Scientist: The target is a DUF3251 domain-containing protein from Pantoea.

Target sequence: MRLRSLPVPAVLSLLLLSSCSTPPPAPQVRELHQEVSQLNQQMRHLTRRAGALEQQGQLNSRSTQGAWLVPGSATPVDLETQLGTLRLALLNVSAEANGSQASLVIRSADDKPVPALSATVVWGESDLASGQPLAADSLSQRISVPASLMPRSTVTVPLHLSGLTPDRLGYVRVHEVTADAAP

Starting minibinder: SEAERLARFQRDLYAALAEIERKGEEVKDVDGIIAVLKEFKRETDEFFRKDPHHPNFPEIFEALVSLFAKLSAKSEILGAQPLARLAREGGANN

Backbone model:
């Protein structure tokens, strides 16, 4: 699994030799093992994030149908809308009783206040072999986003993505952004 | 501008990684490689803290992992000497 997602998996296997210790080694050797172990754990987290970001980039480069957000990436995606370009990020994906919860963070790309808007959120699984979205069983909901009052502010919208646990949540797509009643 | 800030950040990071790589090649003992590993950890923590969403993250990540592989290989070599050092230090009287 790790070796197939990124060119780095071969690198990570080299670290296992440092964690095999027995009787108490010299203090500096013990410290070396601790530092390598901490870095190895950090590299595993970064590997998963890099994979999610790569997949997110591929989906957005291949589609003009909204913004695609992959759990674990956290990197914003720009979405062109009739209201201007919105910068969207998916954060804090976690389990809840009947699916996943997440935060959709929205900011105007030109630092103006975010207008009141509605959008369609679609979520589903991705094919394990190809990484492509499995559209046949996708779910959707319409969300309302209140206007922000301050320039450069963000709006955070809680999402309740029913039916899919975080390990099955392959993507979240935002599209069909429309203005709500404007002042 | 944000683009200029991101470019400077990436450039500064790569300069720091190049220096870490050079130090890693030069170290000769366990204390030395520990210091290099701590410097590497500080740079990765700083990157994650300041710009976790850098648009070039995949390229930056590849650079980090490549350097970590080199440091890990050096750590294995230098760490494999502890018994020889312990025997020499303690075994002056064996």
């Amino acid at each position: 699994m790790r070796l197939r997602s990124l060119p780095v998996p071969a690198v990570l296997s080299l670290l296992l030799l440092s964690s095999c210790s027995t009787p108490p080694p010299a203090p500096q050797v013990r410290e070396l093992h601790q530092e390598v172990s901490q870095l190895n754990q950090q590299m595993r987290h970064l590997t998963r994030r890099a994979g999610a970001l790569e997949q997110q980039g591929q989906l957005n480069s291949r589609s003009t149908q909204g913004a695609w957000l992959v759990p674990g990436s956290a990197t914003p995606v720009d979405l062109e809308t009739q209201l201007g370009t919105l910068r969207l990020a998916l954060l804090n994906v976690s389990a809840e009783a009947n699916g996943s919860q997440a935060s959709l963070v929205i900011r105007s790309a030109d630092d103006k206040p975010v207008p009141a808007l509605s959008a369609t959120v679609v979520w589903g699984e991705s094919d394990l072999a190809s990484g492509q979205p499995l559209a046949a069983d996708s779910l959707s909901q319409r969300i309302s986003v209140p206007a922000s009052l301050m320039p450069r502010s963000t709006v955070t919208v809680p999402l309740h993505l029913s039916g899919l646990t975080p390990d099955r949540l392959g993507y979240v797509r935002v599209h069909e952004v429309t203005a709500d009643a404007a002042p | 501008s944000e683009a200029e800030r991101l470019a400077r950040f990436q450039r500064d990071l790569y300069a720091a990684l190049a220096e870490i790589e050079r130090k890693g090649e030069e170290v000769k003992d366990v204390d030395g490689i520990i210091a290099v590993l701590k410097e590497f950890k500080r740079e990765t923590d700083e990157f994650f803290r300041k710009d976790p969403h850098h648009p070039n993250f995949p390229e930056i990540f590849e650079a980090l992992v490549s350097l970590f592989a080199k440091l890990s290989a050096k750590s294995e070599i230098l760490g494999a000497q502890p018994l020889a050092r312990l025997a020499r230090e303690g075994g002056a009287n064996n």

Colleague: None of these binders has been made or tested, so every structure and outcome is a prediction.

Scientist: Binder V30 rests against target Q28, V29 and L32, while V65 grazes target M43. Tell me if V30S with V65I compromises binding.

Colleague: Yes, predicted binding is compromised, and no reliable pose emerges. Polar serine may suit that largely hydrophobic patch poorly, though either mutation could be responsible.

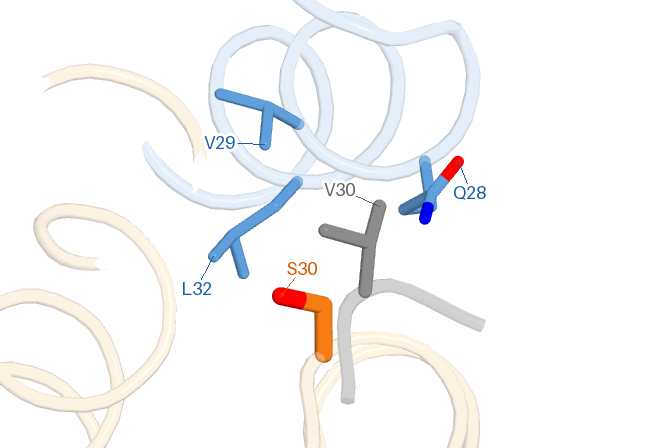
Binder V30S beside target Q28, V29 and L32, with the old side chain gray, the new one orange and the target residues blue. Here and below, any dashes link polar atoms that lie close in one sampled model; a bond that most other predictions lack is treated as absent in the text.

Scientist: Binder G79 only brushes target L32. Up, down or flat: how does G79Y affect binding?

Colleague: Down, in the prediction, and the binder's placement becomes uncertain. A bulky ring probably lacks room where glycine fits.

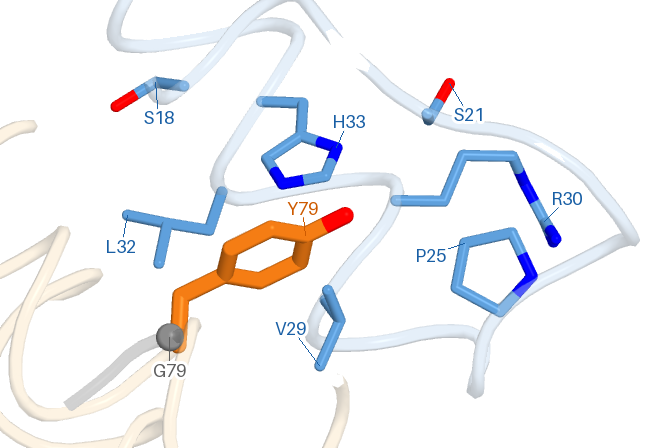
G79Y overlaid on the earlier pose, near target V29, L32 and H33.

Scientist: Binder L37 packs against target L39, and F48 skims target R49. Any binding benefit from L37A with F48Y?

Colleague: None. The pair is a predicted liability, with no clear pose. Alanine may be too short to reach target L39, but I can't separate that from the tyrosine's effect.

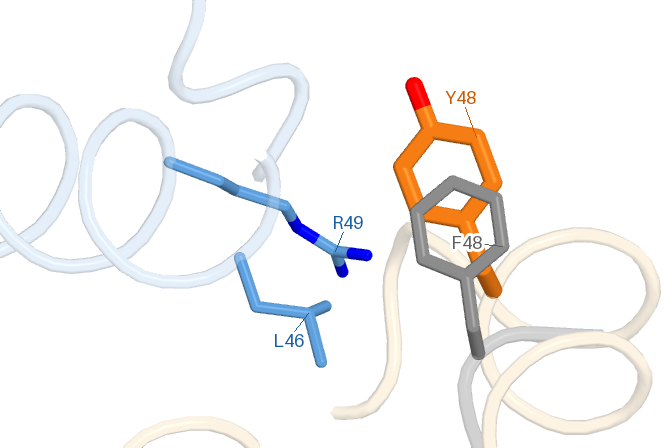
F48Y beside target L46 and R49.

Scientist: Binder K38 forms a salt bridge with target E31 and lies against E35, while F48 has that faint contact with target R49. Would a K38R, F48E candidate bind less well than the baseline?

Colleague: No, it is predicted to bind far better, and it becomes the baseline. R38 bridges to both target E31 and E35. E48 hydrogen-bonds to target Q42 and packs against L46, although binder H53 loses contact with target T75. Arginine's broad charged group and the new hydrogen bond could both contribute.

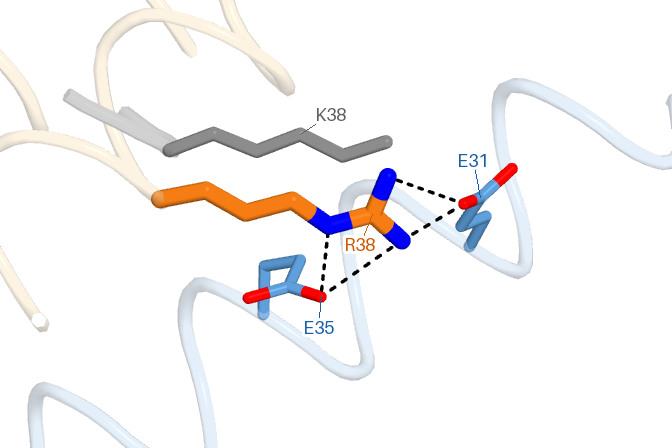
K38R beside target E31 and E35.

Scientist: Binder R38 pairs with those glutamates, and F68 sits against target L39, N40 and M43. If we make R38N and F68V, do we lose affinity?

Colleague: Yes, predicted affinity falls sharply, leaving no dependable pose. Asparagine cannot form salt bridges and valine covers less surface than phenylalanine, so either could hurt.

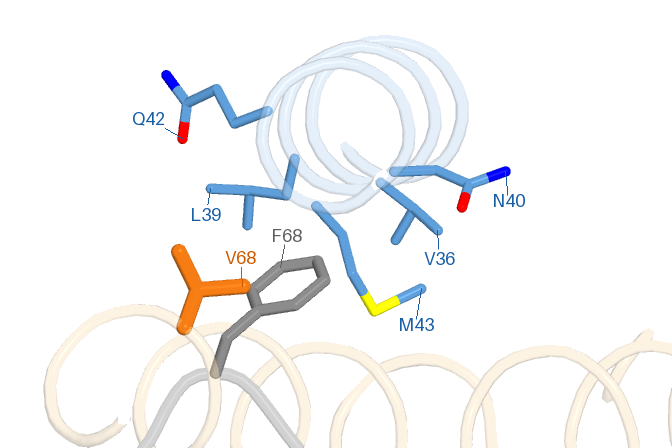
F68V beside target L39, N40 and M43.

Scientist: Binder K41 leans on target L39. Tell me if K41N compromises binding.

Colleague: Yes, modelled binding is weaker. N41 only grazes target Q38, L39 and Q42, though binder L37 gains contact with target E35. Lysine's long hydrocarbon stem probably supplies packing that asparagine cannot.

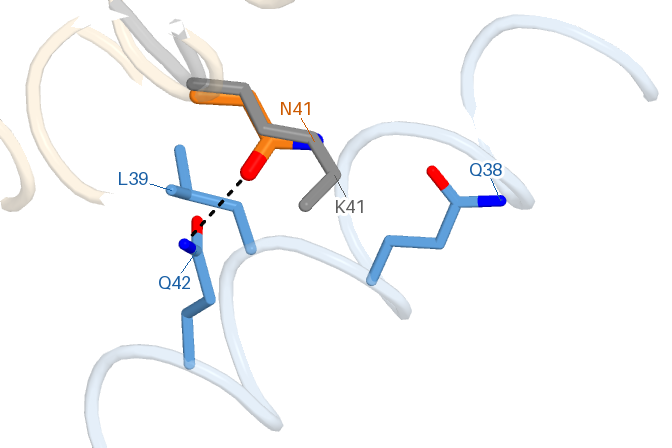
K41N near target Q38, L39 and Q42, with the old binder overlaid on the new pose.

Scientist: Binder F61 covers target L46, T47 and A50. Is binding up, down or flat with F61L?

Colleague: Flat, as predicted here, so the baseline stays. L61 retains only target L46, while binder T44 picks up target M43. The aromatic ring seems dispensable.

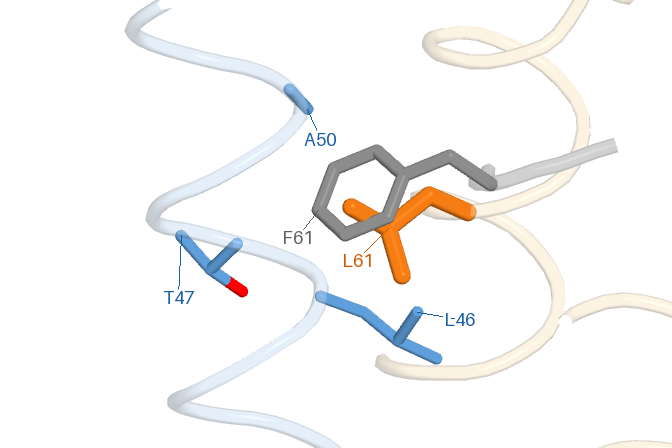
F61L beside target L46, T47 and A50.

Scientist: N94, at the binder's end, has no stable target contact. Any benefit from N94Q?

Colleague: No predicted benefit, and no harm. Q94 has no lasting contact either, which likely explains it. The baseline keeps N94.

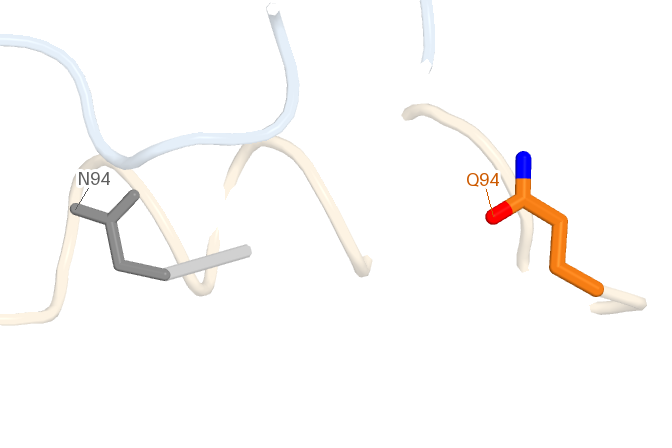
N94Q with the old binder overlaid on the new pose and no target residue close enough to draw.

Scientist: Binder L37 meets target L39, and P52, in a loop, brushes target R49. Would L37Y with P52V bind less well than the baseline?

Colleague: Yes, far less well in the prediction, with no trustworthy pose. Tyrosine may crowd the interface, or losing proline may reshape the loop.

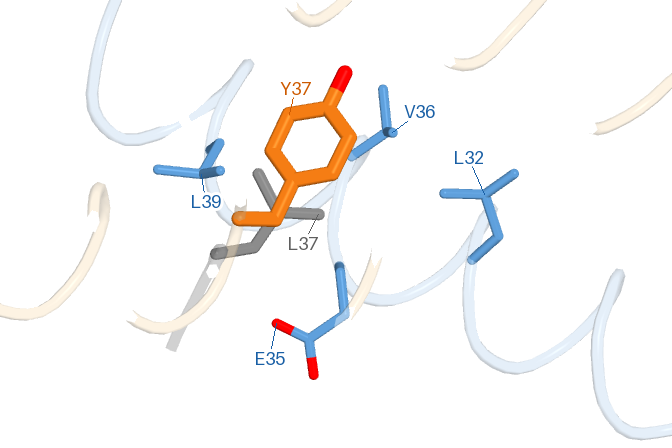
L37Y beside target L32, E35, V36 and L39.

Scientist: Binder F61 still lies against target L46, T47 and A50. If we make F61V, do we lose affinity?

Colleague: No, predicted affinity rises greatly, and this candidate becomes the baseline. V61 keeps target L46 and A50, while binder H53 now hydrogen-bonds to target R49 and T75 and packs against T75. Since leucine brings no gain, a still shorter side chain may be what lets the H53 loop settle onto the target.

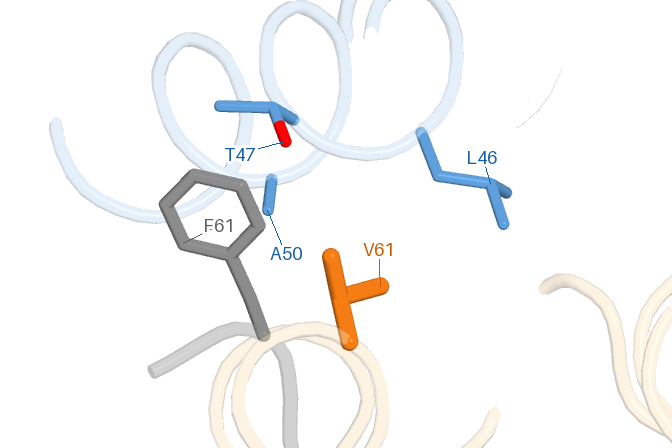
F61V beside target L46, T47 and A50.

Scientist: Binder S75 touches target L32, and R88 has no consistent target partner. Tell me if S75W with R88T compromises binding.

Colleague: No, predicted binding is intact, but the baseline stands. W75 reaches target L32, H33 and V36, while T88 stays unengaged. The pose shifts, with binder L83 gaining target V29 and binder V30 losing target Q28, V29 and L32. Those changes may cancel out.

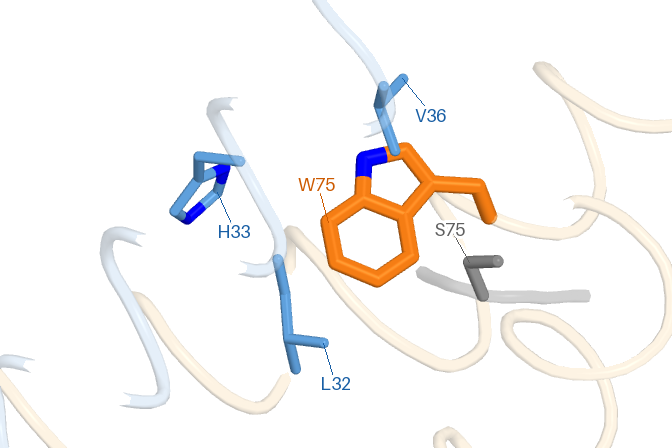
S75W beside target L32, H33 and V36.

Scientist: Back to binder K41, against target L39. Up, down or flat for K41F?

Colleague: Computed binding is flat, so K41 stays. F41 packs against target Q38 and L39. Among other shifts, binder E48 gains a hydrogen bond to target H45, while binder D45 loses its bond to target Q42. Taken with K41N, this suggests nonpolar reach matters more here than charge.

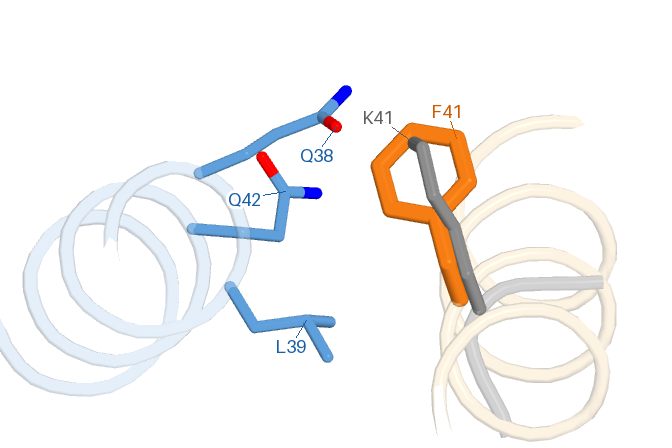
K41F beside target Q38, L39 and Q42.

Scientist: Binder V30 contacts target Q28, V29 and L32, and F40 contacts target L39 and M43. Any benefit from V30L with F40R?

Colleague: None. It's a large predicted liability, and the pose is unresolved. Arginine probably puts a charge against a hydrophobic surface, though the larger leucine could also interfere.

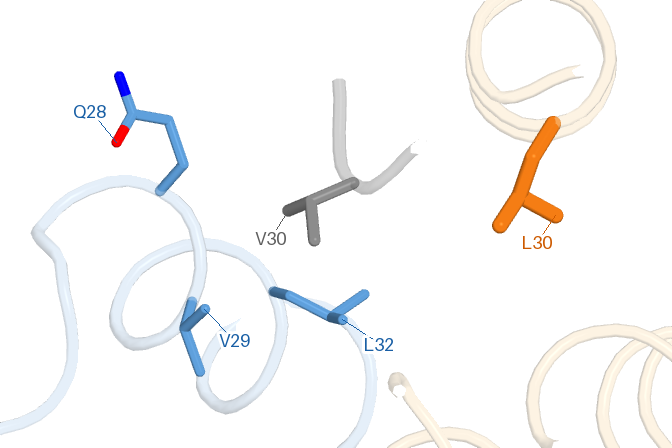
V30L overlaid on the earlier pose, near target Q28, V29 and L32.

Scientist: Binder F68 spans target L39, N40 and M43. Would F68I bind less well than the baseline?

Colleague: No, it is expected to bind about as well, and F68 stays. I68 keeps target L39 and M43, and binder P58 gains target A50. A sizeable aliphatic side chain apparently can stand in for the ring.

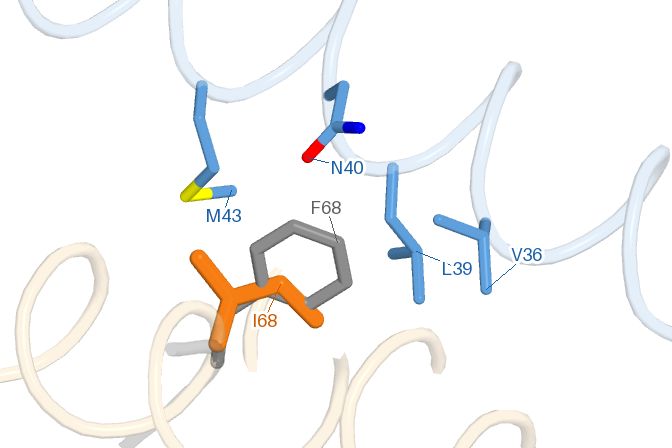
F68I beside target V36, L39, N40 and M43.

Scientist: Binder D45 hydrogen-bonds to target Q42, while N94 has no regular target contact. If we make D45Y and N94V, do we lose affinity?

Colleague: No, predicted affinity is kept, as is the baseline. Y45 packs against target Q42, and V94 stays free. Binder T44 and E48 lose their contacts with Q42, but binder K41 gains a salt bridge to target E35 and a hydrogen bond to Q38, which may compensate.

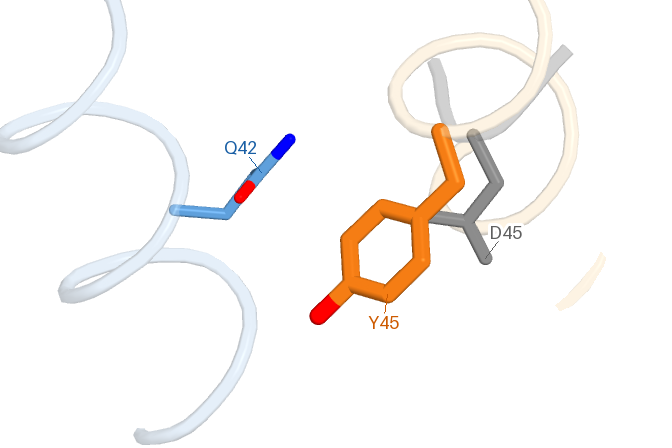
D45Y beside target Q42.

Scientist: Binder V61 rests on target L46 and A50, and S72 skims target V36. Tell me if V61S with S72Y compromises binding.

Colleague: No, modelled binding is about the same, and neither mutation carries forward. S61 only brushes its target partners, while Y72 packs against target V36 and binder L64 gains target L46. The added packing may offset what serine gives up.

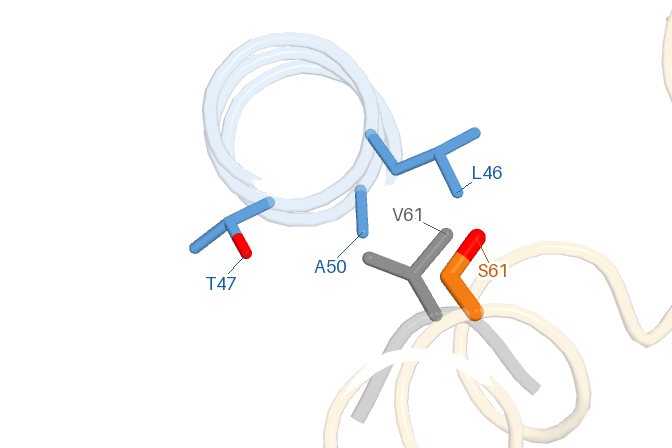
V61S beside target L46, T47 and A50.

Scientist: In the baseline, binder V65 packs against target M43. Up, down or flat for V65L?

Colleague: Flat in the prediction, so V65 stays. L65 meets the same methionine, suggesting that either hydrophobic side chain serves.

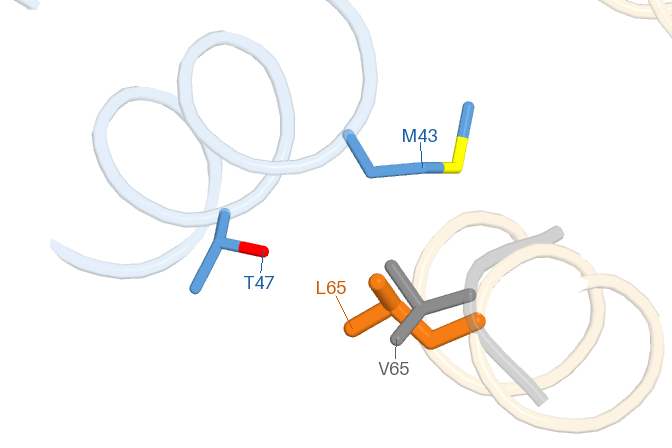
V65L beside target M43 and T47.

Scientist: Which candidate is best overall?

Colleague: The one carrying K38R, F48E and F61V. It is predicted to bind far better than the start, with a confidently modelled interface.

Final sequence: SEAERLARFQRDLYAALAEIERKGEEVKDVDGIIAVLREFKRETDEFERKDPHHPNFPEIVEALVSLFAKLSAKSEILGAQPLARLAREGGANN

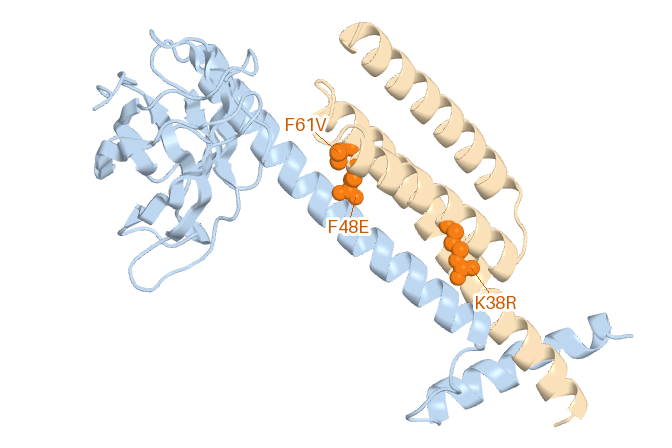
The whole final complex, with the target pale blue, the binder pale orange and the side chains that differ from the start as orange spheres.

Scientist: What does this target want from a binder?

Colleague: The predictions favor two binder helices laying hydrophobic side chains along target L32, L39, M43, L46 and A50. Binder V30, L37, F40, F57 and F68 supply much of that surface, with isoleucine tolerated at 68. Binder position 61 does best with something compact like valine, and 41 with the nonpolar reach of lysine or phenylalanine.

Around that strip, they favor polar partners: binder R38 for target E31 and E35, binder E48 for target Q42, and binder H53 for target R49 and T75. The benefit of R38 and E48 is seen only as a pair.

They disfavor tyrosine at binder position 79 and asparagine at 41. Less certainly, since these come from paired mutations, they argue against replacing binder V30 or L37, putting a charge at 40, or removing the charge at 38. Extra contacts alone don't ensure better predicted binding, because a gain in one place often comes with a loss in another.